# A nanobody against the sporulation protein YabP

The target is the sporulation protein YabP from an Oscillospiraceae bacterium; the sequence used may be only one domain of it. The site is formed mostly by strands, which offer backbone groups for hydrogen bonding among hydrophobic and acidic side chains. All structures and outcomes here are computed predictions, untested by experiment.

Target sequence: MDGGVFMQNNSIAAPQNIVMENRKNLRVSGVKDIDSFTETRIVLSTIMGELVIRGEDLHVTALDAETGDFSMTGNISSCVYSRKSVMDGPIKKLFR

Starting nanobody: EVQLVESGGGLVQAGGSLRLSCVASGIIISIVTMAWYRQPPGNERDWVATIIYRRTQYADSVKGRFTVSRDNAKNTLYLQMNSLEPEDTATYYCWDALNNIWGQGTLVTVSS

Computed backbone of the complex, before any changes:
């Protein structure tokens, strides 16, 4: 290990926030990728693991891939971290 | 303040092509879910196409003929419309899903 500062690799303690309003709006920080989304299920790859959102009429409204800020709307019934392993791939094919 | 300005509408013969543009300000178009809707004369606004992250979705009536895309450098959303039919006549609107903001629309008229 060199004595230099690695600006790209210093995110060990980066906080993740999940903010849900009225079970209609959800904002999540630390999102790396959207693995899949349908009107009933959205799966996010995040710095804290896989996050599964379930509900009805779910719509992704924004993802800033550089900052990791994600937004969605819909009738949200659950928001749960999965016990599944985190995928290492940088990009997943989105489906419809 | 978010503003969306559509352009590129006009009169075109059936079978022709047009490209619509929606120039955005106040948002970064690459991160926001954007969509095209259309309102035929005397009818309600109908969904046409959506671009979400790296994925596009289309209404069945336009699949294979219309393509939605973005130019991030110009902060502009496009709708490429090919093989136009008279039933495609409508005012076309772009929509910012994050802020729920609509443009003022651009009229497309397709003649027989």
């Amino acid at each position: 290990m060199d004595g230099g500062v690695f600006m790209q690799n210093n995110s060990i303690a980066a906080p993740q926030n999940i903010v849900m309003e009225n079970r209609k709006n959800l904002r999540v920080s630390g999102v790396k990728d959207i693995d899949s989304f349908t009107e009933t299920r959205i799966v996010l790859s995040t710095i804290m693991g896989e996050l599964v959102i379930r509900g009805e009429d779910l719509h992704v409204t924004a993802l800033d891939a550089e900052t990791g800020d994600f937004s969605m709307t819909g009738n949200i019934s659950s928001c749960v971290y999965s016990r599944k392993s985190v995928m290492d791939g940088p990009i997943k094919k989105l489906f419809r | 303040e978010v503003q969306l300005v559509e352009s590129g509408g006009g009169l075109v013969q059936a079978g022709g092509s047009l490209r619509l543009s929606c120039v955005a300000s106040g948002i970064i178009i690459s991160i926001v879910t954007m969509a095209w809707y259309r309102q035929p004369p005397g009818n309600e606004r109908d969904w046409v196409a959506t671009i979400i992250y790296r994925r596009t979705q289309y209404a069945d009536s336009v699949k294979g003929r219309f393509t939605v895309s973005r130019d991030n450098a110009k902060n502009t959303l496009y709708l490429q419309m090919n093989s136009l039919e008279p039933e495609d006549t409508a005012t076309y609107y772009c929509w910012d899903a994050l802020n729920n903001i609509w443009g003022q629309g651009t009229l497309v008229t397709v003649s027989s």

Residues are numbered sequentially along each chain, not by an antibody scheme. The nanobody's CDR1 meets the target between Val60 and Asp64, CDR2 extends over the target's Asp33, Ile34 and Phe37, and CDR3 rests on its Thr61 and Ala62. Each trial edits the baseline, the best design so far, and edits carry forward only when they produce a new baseline.

## Isoleucine in place of Tyr53, alanine in place of Gln57

In CDR2, Tyr53 hydrogen-bonds to the target's Asp33 and lies against Asp33, Ile34 and Leu63, while Gln57 only grazes the target's Phe37. The change seems to hurt predicted binding greatly, and no reliable pose emerges. Losing the tyrosine's ring and hydroxyl is a plausible cause, but the edits are not separated here.

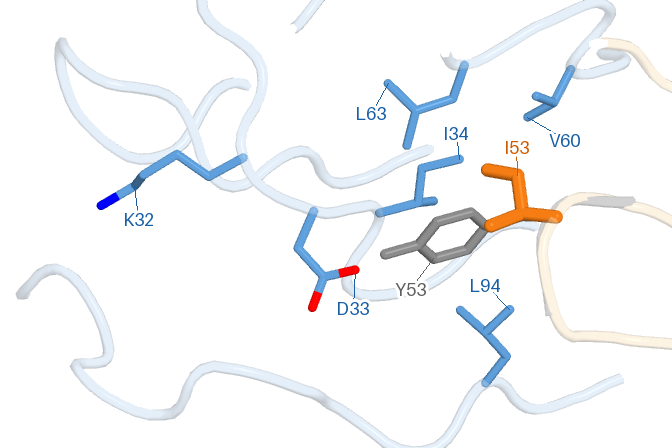
Isoleucine in place of Tyr53, overlaid on the earlier pose near the target's Asp33, Ile34 and Leu63, with the old side chain gray, the new one orange and target residues blue. The close-ups each come from a single predicted structure, whose polar contacts are dashed; the text goes by what most predictions agree on, which may be fewer bonds.

## Leucine in place of Tyr58

Tyr58, in CDR2, has no lasting contact with the target. With this edit, the modelled complex holds about as well as before. Leucine makes no lasting contact either, which probably explains the tolerance.

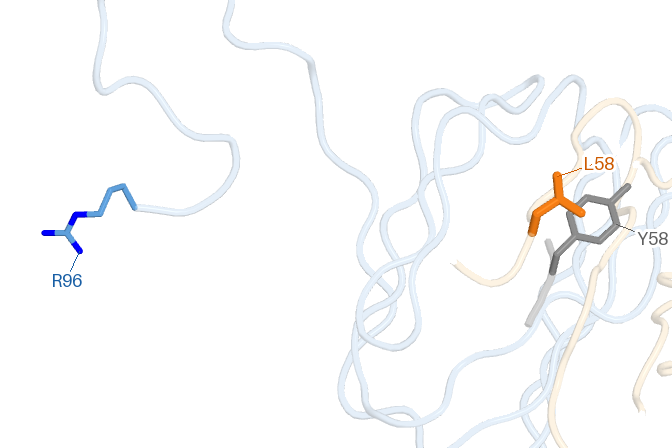
Leucine in place of Tyr58, shown with the target's Arg96.

## Glycine in place of Ile31, phenylalanine in place of Tyr58

Ile31, in CDR1, shares a backbone hydrogen bond with the target's Leu63 and packs against Leu63 and Asp64; Tyr58 is largely free of the target. This variant is predicted to bind much like the baseline. Gly31 gives up the packing but keeps the backbone bond, and Phe58 remains unengaged, suggesting that the isoleucine side chain contributes little.

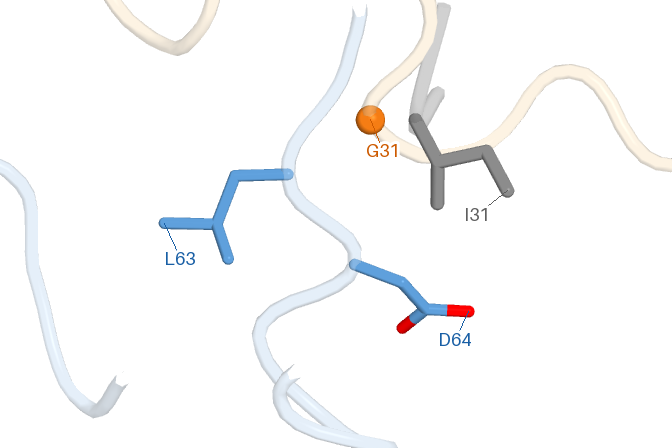
Glycine in place of Ile31, beside the target's Leu63 and Asp64.

## Leucine in place of Tyr53

Tyr53, with its bond to the target's Asp33 and packing on Ile34 and Leu63, is now edited alone. The change seems to hurt badly in the model, leaving no dependable pose. Both aliphatic replacements have fared poorly, so this spot may prefer a flat ring with a polar group.

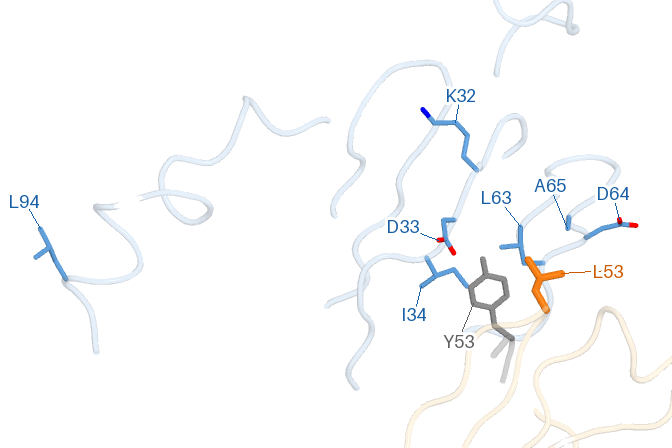
Leucine in place of Tyr53, near the target's Asp33, Ile34 and Leu63.

## Histidine in place of Tyr53, lysine in place of Gln57

Tyr53 spans the target's Asp33 and Leu63, and Gln57 brushes its Phe37. Owing to these edits, the predicted complex strengthens, and the variant becomes the baseline.

His53 still packs against Leu63 but leaves Asp33, which now forms a salt bridge with the nanobody's Arg54. Lys57 lies along Phe37 and hydrogen-bonds to its backbone. The smaller ring may make room for the arginine, and lysine's length may bring the backbone within reach; neither edit can take sole credit.

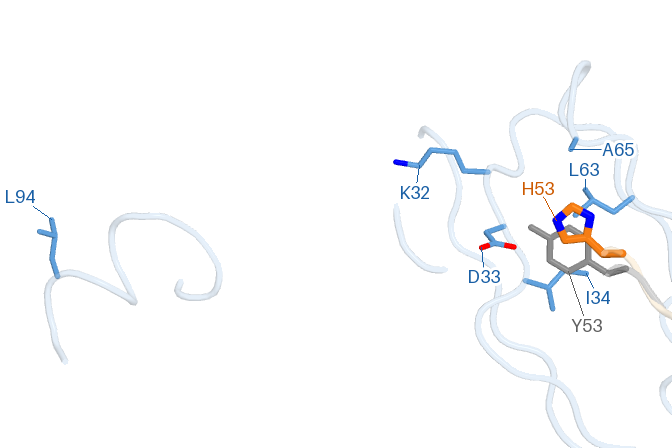
Histidine in place of Tyr53, near the target's Asp33, Leu63 and Ala65.

## Threonine in place of Ile52, phenylalanine in place of Leu98

Ile52, in CDR2, sits on the target's Phe37 and Val60; Leu98, in CDR3, covers its Thr61 and Ala62. This variant is predicted to be a far weaker binder than the baseline, and its placement is uncertain. Threonine may cover the hydrophobic patch poorly, or phenylalanine may crowd the strand.

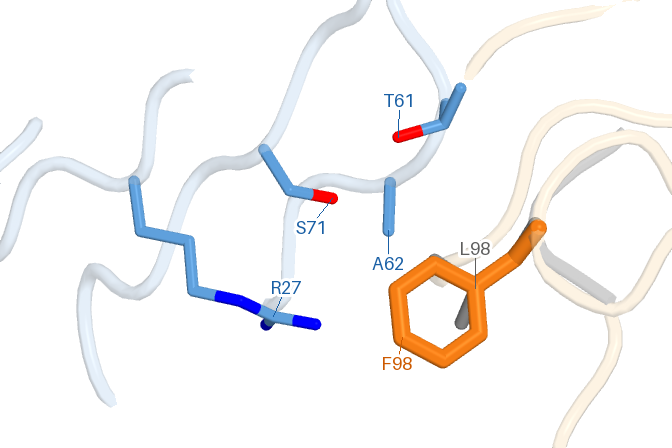
Phenylalanine in place of Leu98, overlaid on the earlier pose by the target's Thr61, Ala62 and Ser71.

## Leucine in place of Thr33, proline in place of Leu98

The nanobody's Thr33, in CDR1, hydrogen-bonds to the backbone of the target's Val60 and Thr61, pairs backbone to backbone with Thr61 and packs against it. Leu98 touches Thr61 and Ala62. The change seems to do little to predicted binding, so the baseline stands.

Leu33 keeps the backbone pairing and trades the side-chain hydrogen bonds for packing on Val60 and Thr61. Pro98 touches only Thr61. Elsewhere, the nanobody's Ile52 gains contact with Ile34 and Ala62, and its Arg55 exchanges a bond to the Asp35 backbone for a salt bridge with Asp33. Gains and losses appear to cancel.

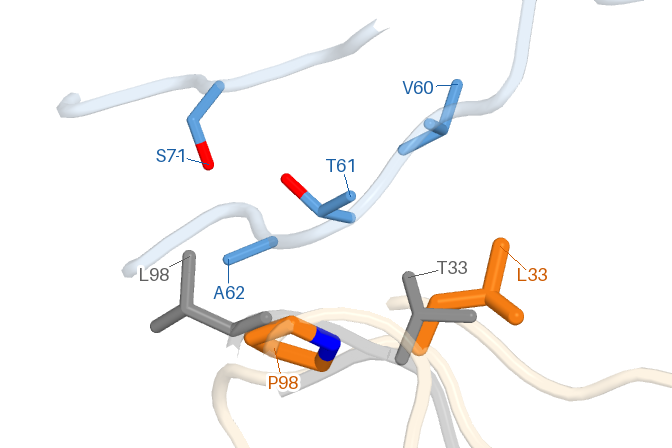
Leucine in place of Thr33 and proline in place of Leu98, with the target's Val60, Thr61 and Ala62.

## Isoleucine in place of Thr33

Thr33 holds the backbone of the target's Val60 and Thr61. Owing to this edit, the computed complex weakens sharply and has no trustworthy pose. Since leucine is tolerated alongside Pro98, the missing hydroxyl is unlikely to be the whole cause. Isoleucine's extra bulk close to the backbone may disturb the pairing.

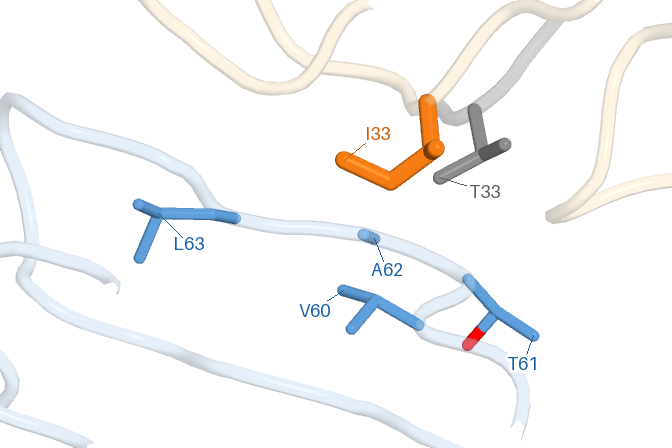
Isoleucine in place of Thr33, by the target's Val60 and Thr61.

## Phenylalanine in place of both Ile31 and Thr33

These residues make CDR1's backbone bonds to the target's Leu63 and Thr61, respectively. The variant is expected to bind far more weakly than the baseline, with no settled pose. Either ring could crowd the close approach that backbone pairing requires.

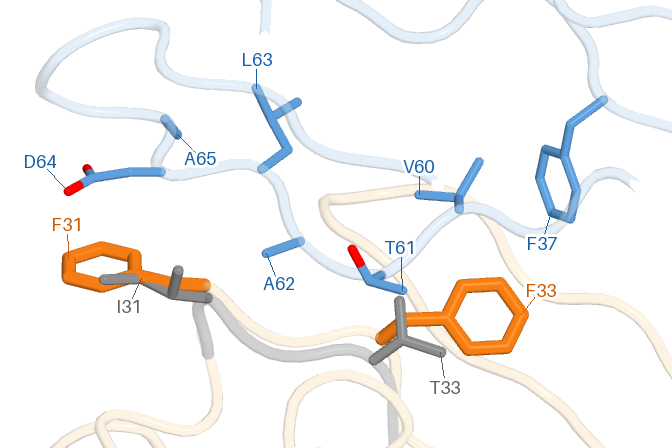
Phenylalanine in place of Ile31 and Thr33, along the target's Val60 to Ala65.

## Leucine in place of Lys57

Lys57 packs against the target's Phe37 and bonds to its backbone. The change seems to hurt predicted binding severely, and the model cannot place the nanobody reliably. Leucine is shorter and has no side-chain donor, so hydrophobic contact alone appears insufficient here.

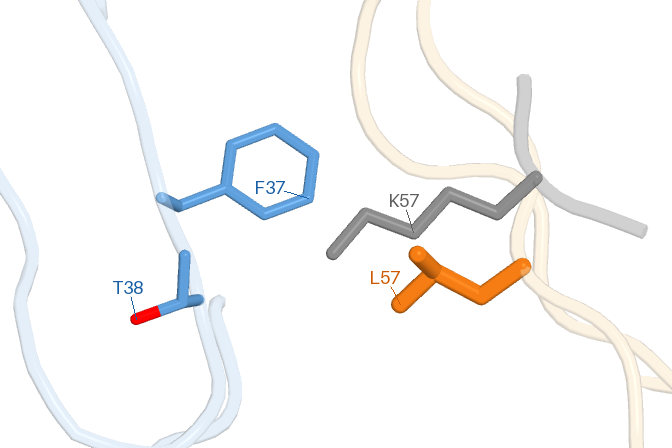
Leucine in place of Lys57, near the target's Phe37 and Thr38.

## Leucine in place of Ile31, asparagine in place of Leu98

Ile31 bonds to the backbone of the target's Leu63 and touches Asp64; Leu98 covers Thr61 and Ala62. Owing to the pair, the modelled complex weakens greatly and loses its defined pose. Polar asparagine may be a poor cover for those small side chains, though the edit at 31 could also contribute.

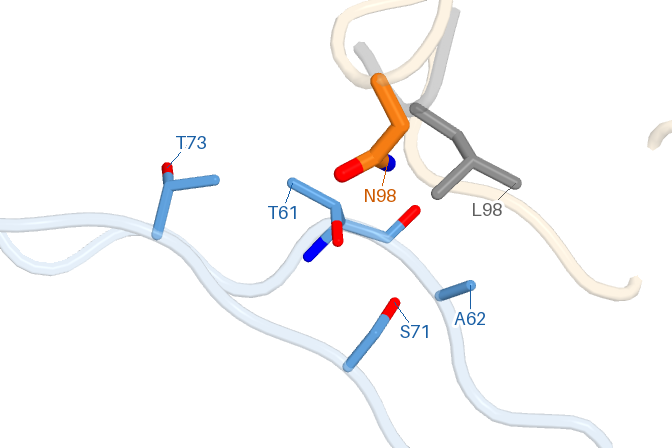
Asparagine in place of Leu98, overlaid on the earlier pose by the target's Thr61 and Ala62.

## Valine in place of Ile31, isoleucine in place of Leu98

The same residues, which meet the target from Thr61 to Asp64, receive close chemical relatives. This variant is predicted to be a much weaker binder than the baseline, without a credible pose. The contacts do not explain so large a loss from such modest edits.

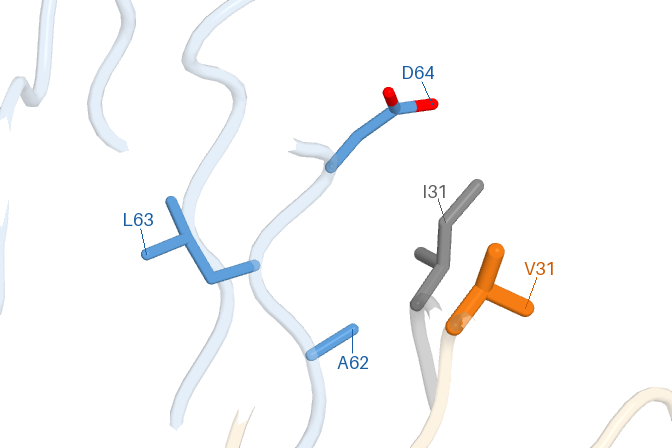
Valine in place of Ile31, beside the target's Ala62, Leu63 and Asp64.

## Glutamate in place of Lys57

This edit reverses the charge of the side chain bonded to the backbone of the target's Phe37. The change seems to hurt predicted binding. Glu57 only skims Phe37, and the hydrogen bond is gone. Like leucine, a carboxylate cannot donate to a backbone carbonyl, a likely shared cause, although that does not explain why leucine fares worse.

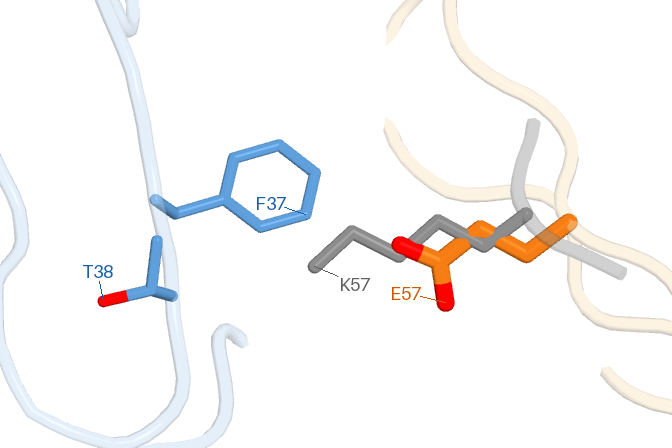
Glutamate in place of Lys57, near the target's Phe37 and Thr38.

## Tryptophan in place of Ile31, alanine in place of Leu98

Ile31 lies by the target's Leu63 and Asp64, and Leu98 on Thr61 and Ala62. Owing to these edits, the predicted complex weakens drastically, and its geometry becomes uncertain. The large indole may crowd the strand, alanine may leave it uncovered, or both.

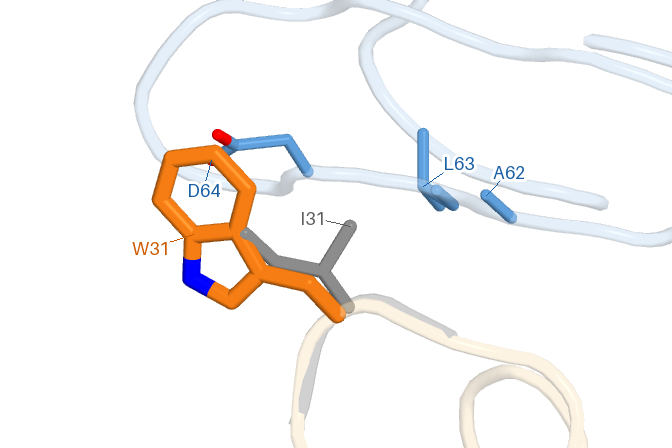
Tryptophan in place of Ile31, overlaid on the earlier pose by the target's Leu63 and Asp64.

## Valine in place of Ile31, asparagine in place of Lys57

Ile31 contacts the target's Leu63 and Asp64, while Lys57 holds its Phe37. This variant is computed to be a weaker binder than the baseline. Val31 preserves the isoleucine's contacts, whereas Asn57 scarcely reaches Phe37 and loses the hydrogen bond. That points toward position 57, where asparagine can donate but is probably too short.

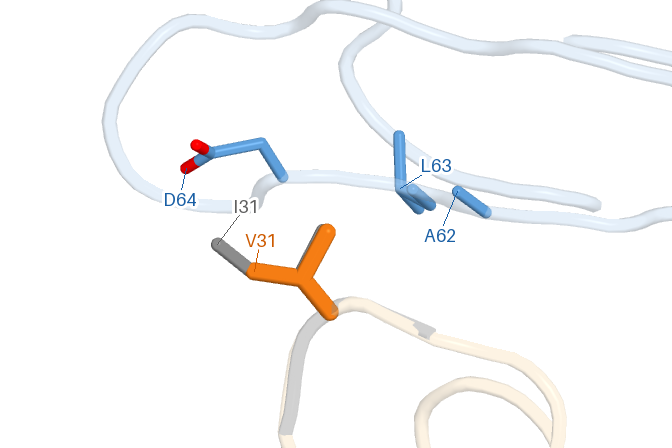
Valine in place of Ile31, with the target's Leu63 and Asp64.

## Lysine in place of Ile31

Ile31 pairs with the backbone of the target's Leu63 and rests against the acidic Asp64. The change seems to help predicted binding greatly, and the variant becomes the baseline.

Lys31 retains both contacts and adds a salt bridge with Asp64. The nanobody's Ile52 also gains packing on Ala62, and its Arg55 on Asp35. Lysine probably suits this spot because its flexible chain packs like the old residue while its charge complements the carboxylate.

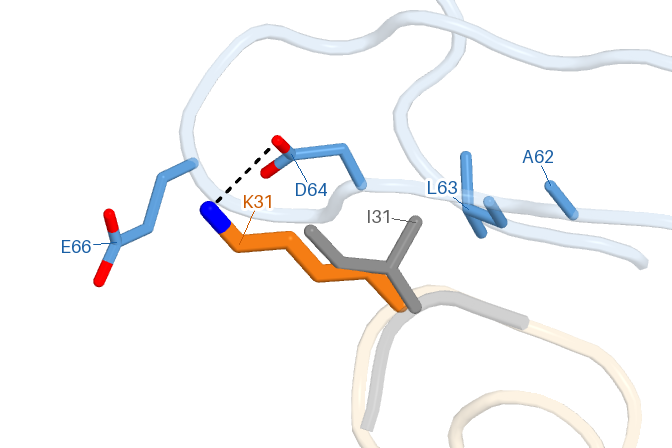
Lysine in place of Ile31, near the target's Leu63, Asp64 and Glu66.

## Phenylalanine in place of Lys31

Lys31 bonds to the backbone of the target's Leu63 and forms a salt bridge with Asp64. Owing to this edit, the modelled complex weakens steeply, with no reliable pose remaining. Phenylalanine cannot form the salt bridge, but earlier designs hold a pose without it, so the ring's bulk probably matters too.

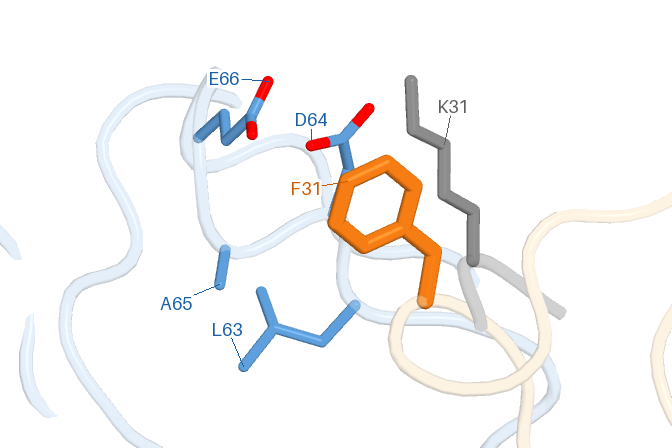
Phenylalanine in place of Lys31, near the target's Leu63, Asp64 and Glu66.

## Glutamate in place of Thr33

Thr33 bonds to the backbone of the target's Val60 and Thr61. This variant is predicted to bind far more weakly than the baseline and finds no convincing pose. Glutamate would probably press a negative charge against backbone carbonyls, offering neither threonine's donor nor leucine's nonpolar packing.

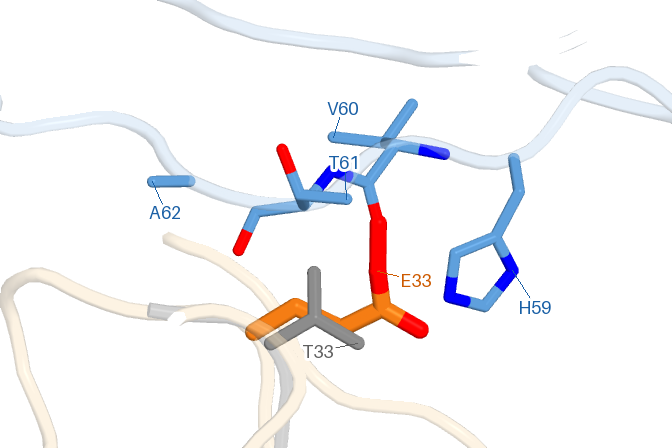
Glutamate in place of Thr33, by the target's Val60 and Thr61.

## The final design

The best design carries lysine in place of Ile31, histidine in place of Tyr53 and lysine in place of Gln57. It is predicted to bind far better than the starting nanobody, though its modelled interface is only moderately certain.

Final sequence: EVQLVESGGGLVQAGGSLRLSCVASGIIISKVTMAWYRQPPGNERDWVATIIHRRTKYADSVKGRFTVSRDNAKNTLYLQMNSLEPEDTATYYCWDALNNIWGQGTLVTVSS

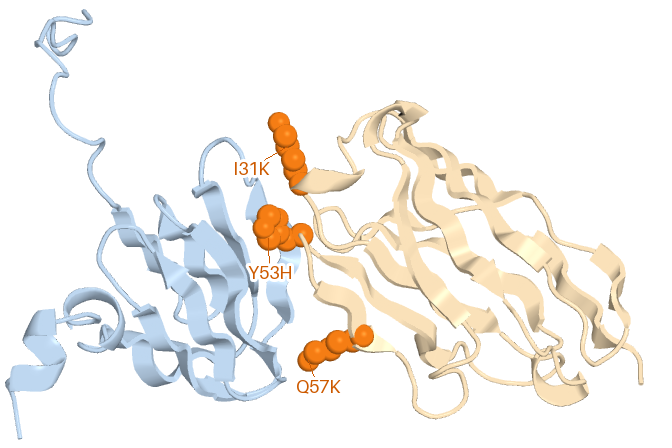
The final complex, with the target pale blue, the nanobody pale orange and side chains that differ from the start as orange spheres.

## What the target wants

The predictions favor backbone pairing of nanobody positions 31 and 33 with the target's Leu63 and Thr61. Position 31 does best with lysine, which engages Asp64. Position 33 suits threonine, with leucine tolerated alongside Pro98.

In CDR2, they favor a polar ring at 53 against the target's Leu63, and a long donor, lysine, at 57 for the Phe37 backbone. The nanobody's Arg54 and Arg55, never edited, engage the target's Asp33 and Asp35. Its Ile52 and Leu98 supply nonpolar packing, on Phe37 and Val60 and on Thr61 and Ala62 respectively, though neither is tested alone. Position 58 appears permissive.

The predictions argue against aromatic bulk at 31, isoleucine or glutamate at 33, aliphatic residues at 53, and short, acidic or purely hydrophobic side chains at 57.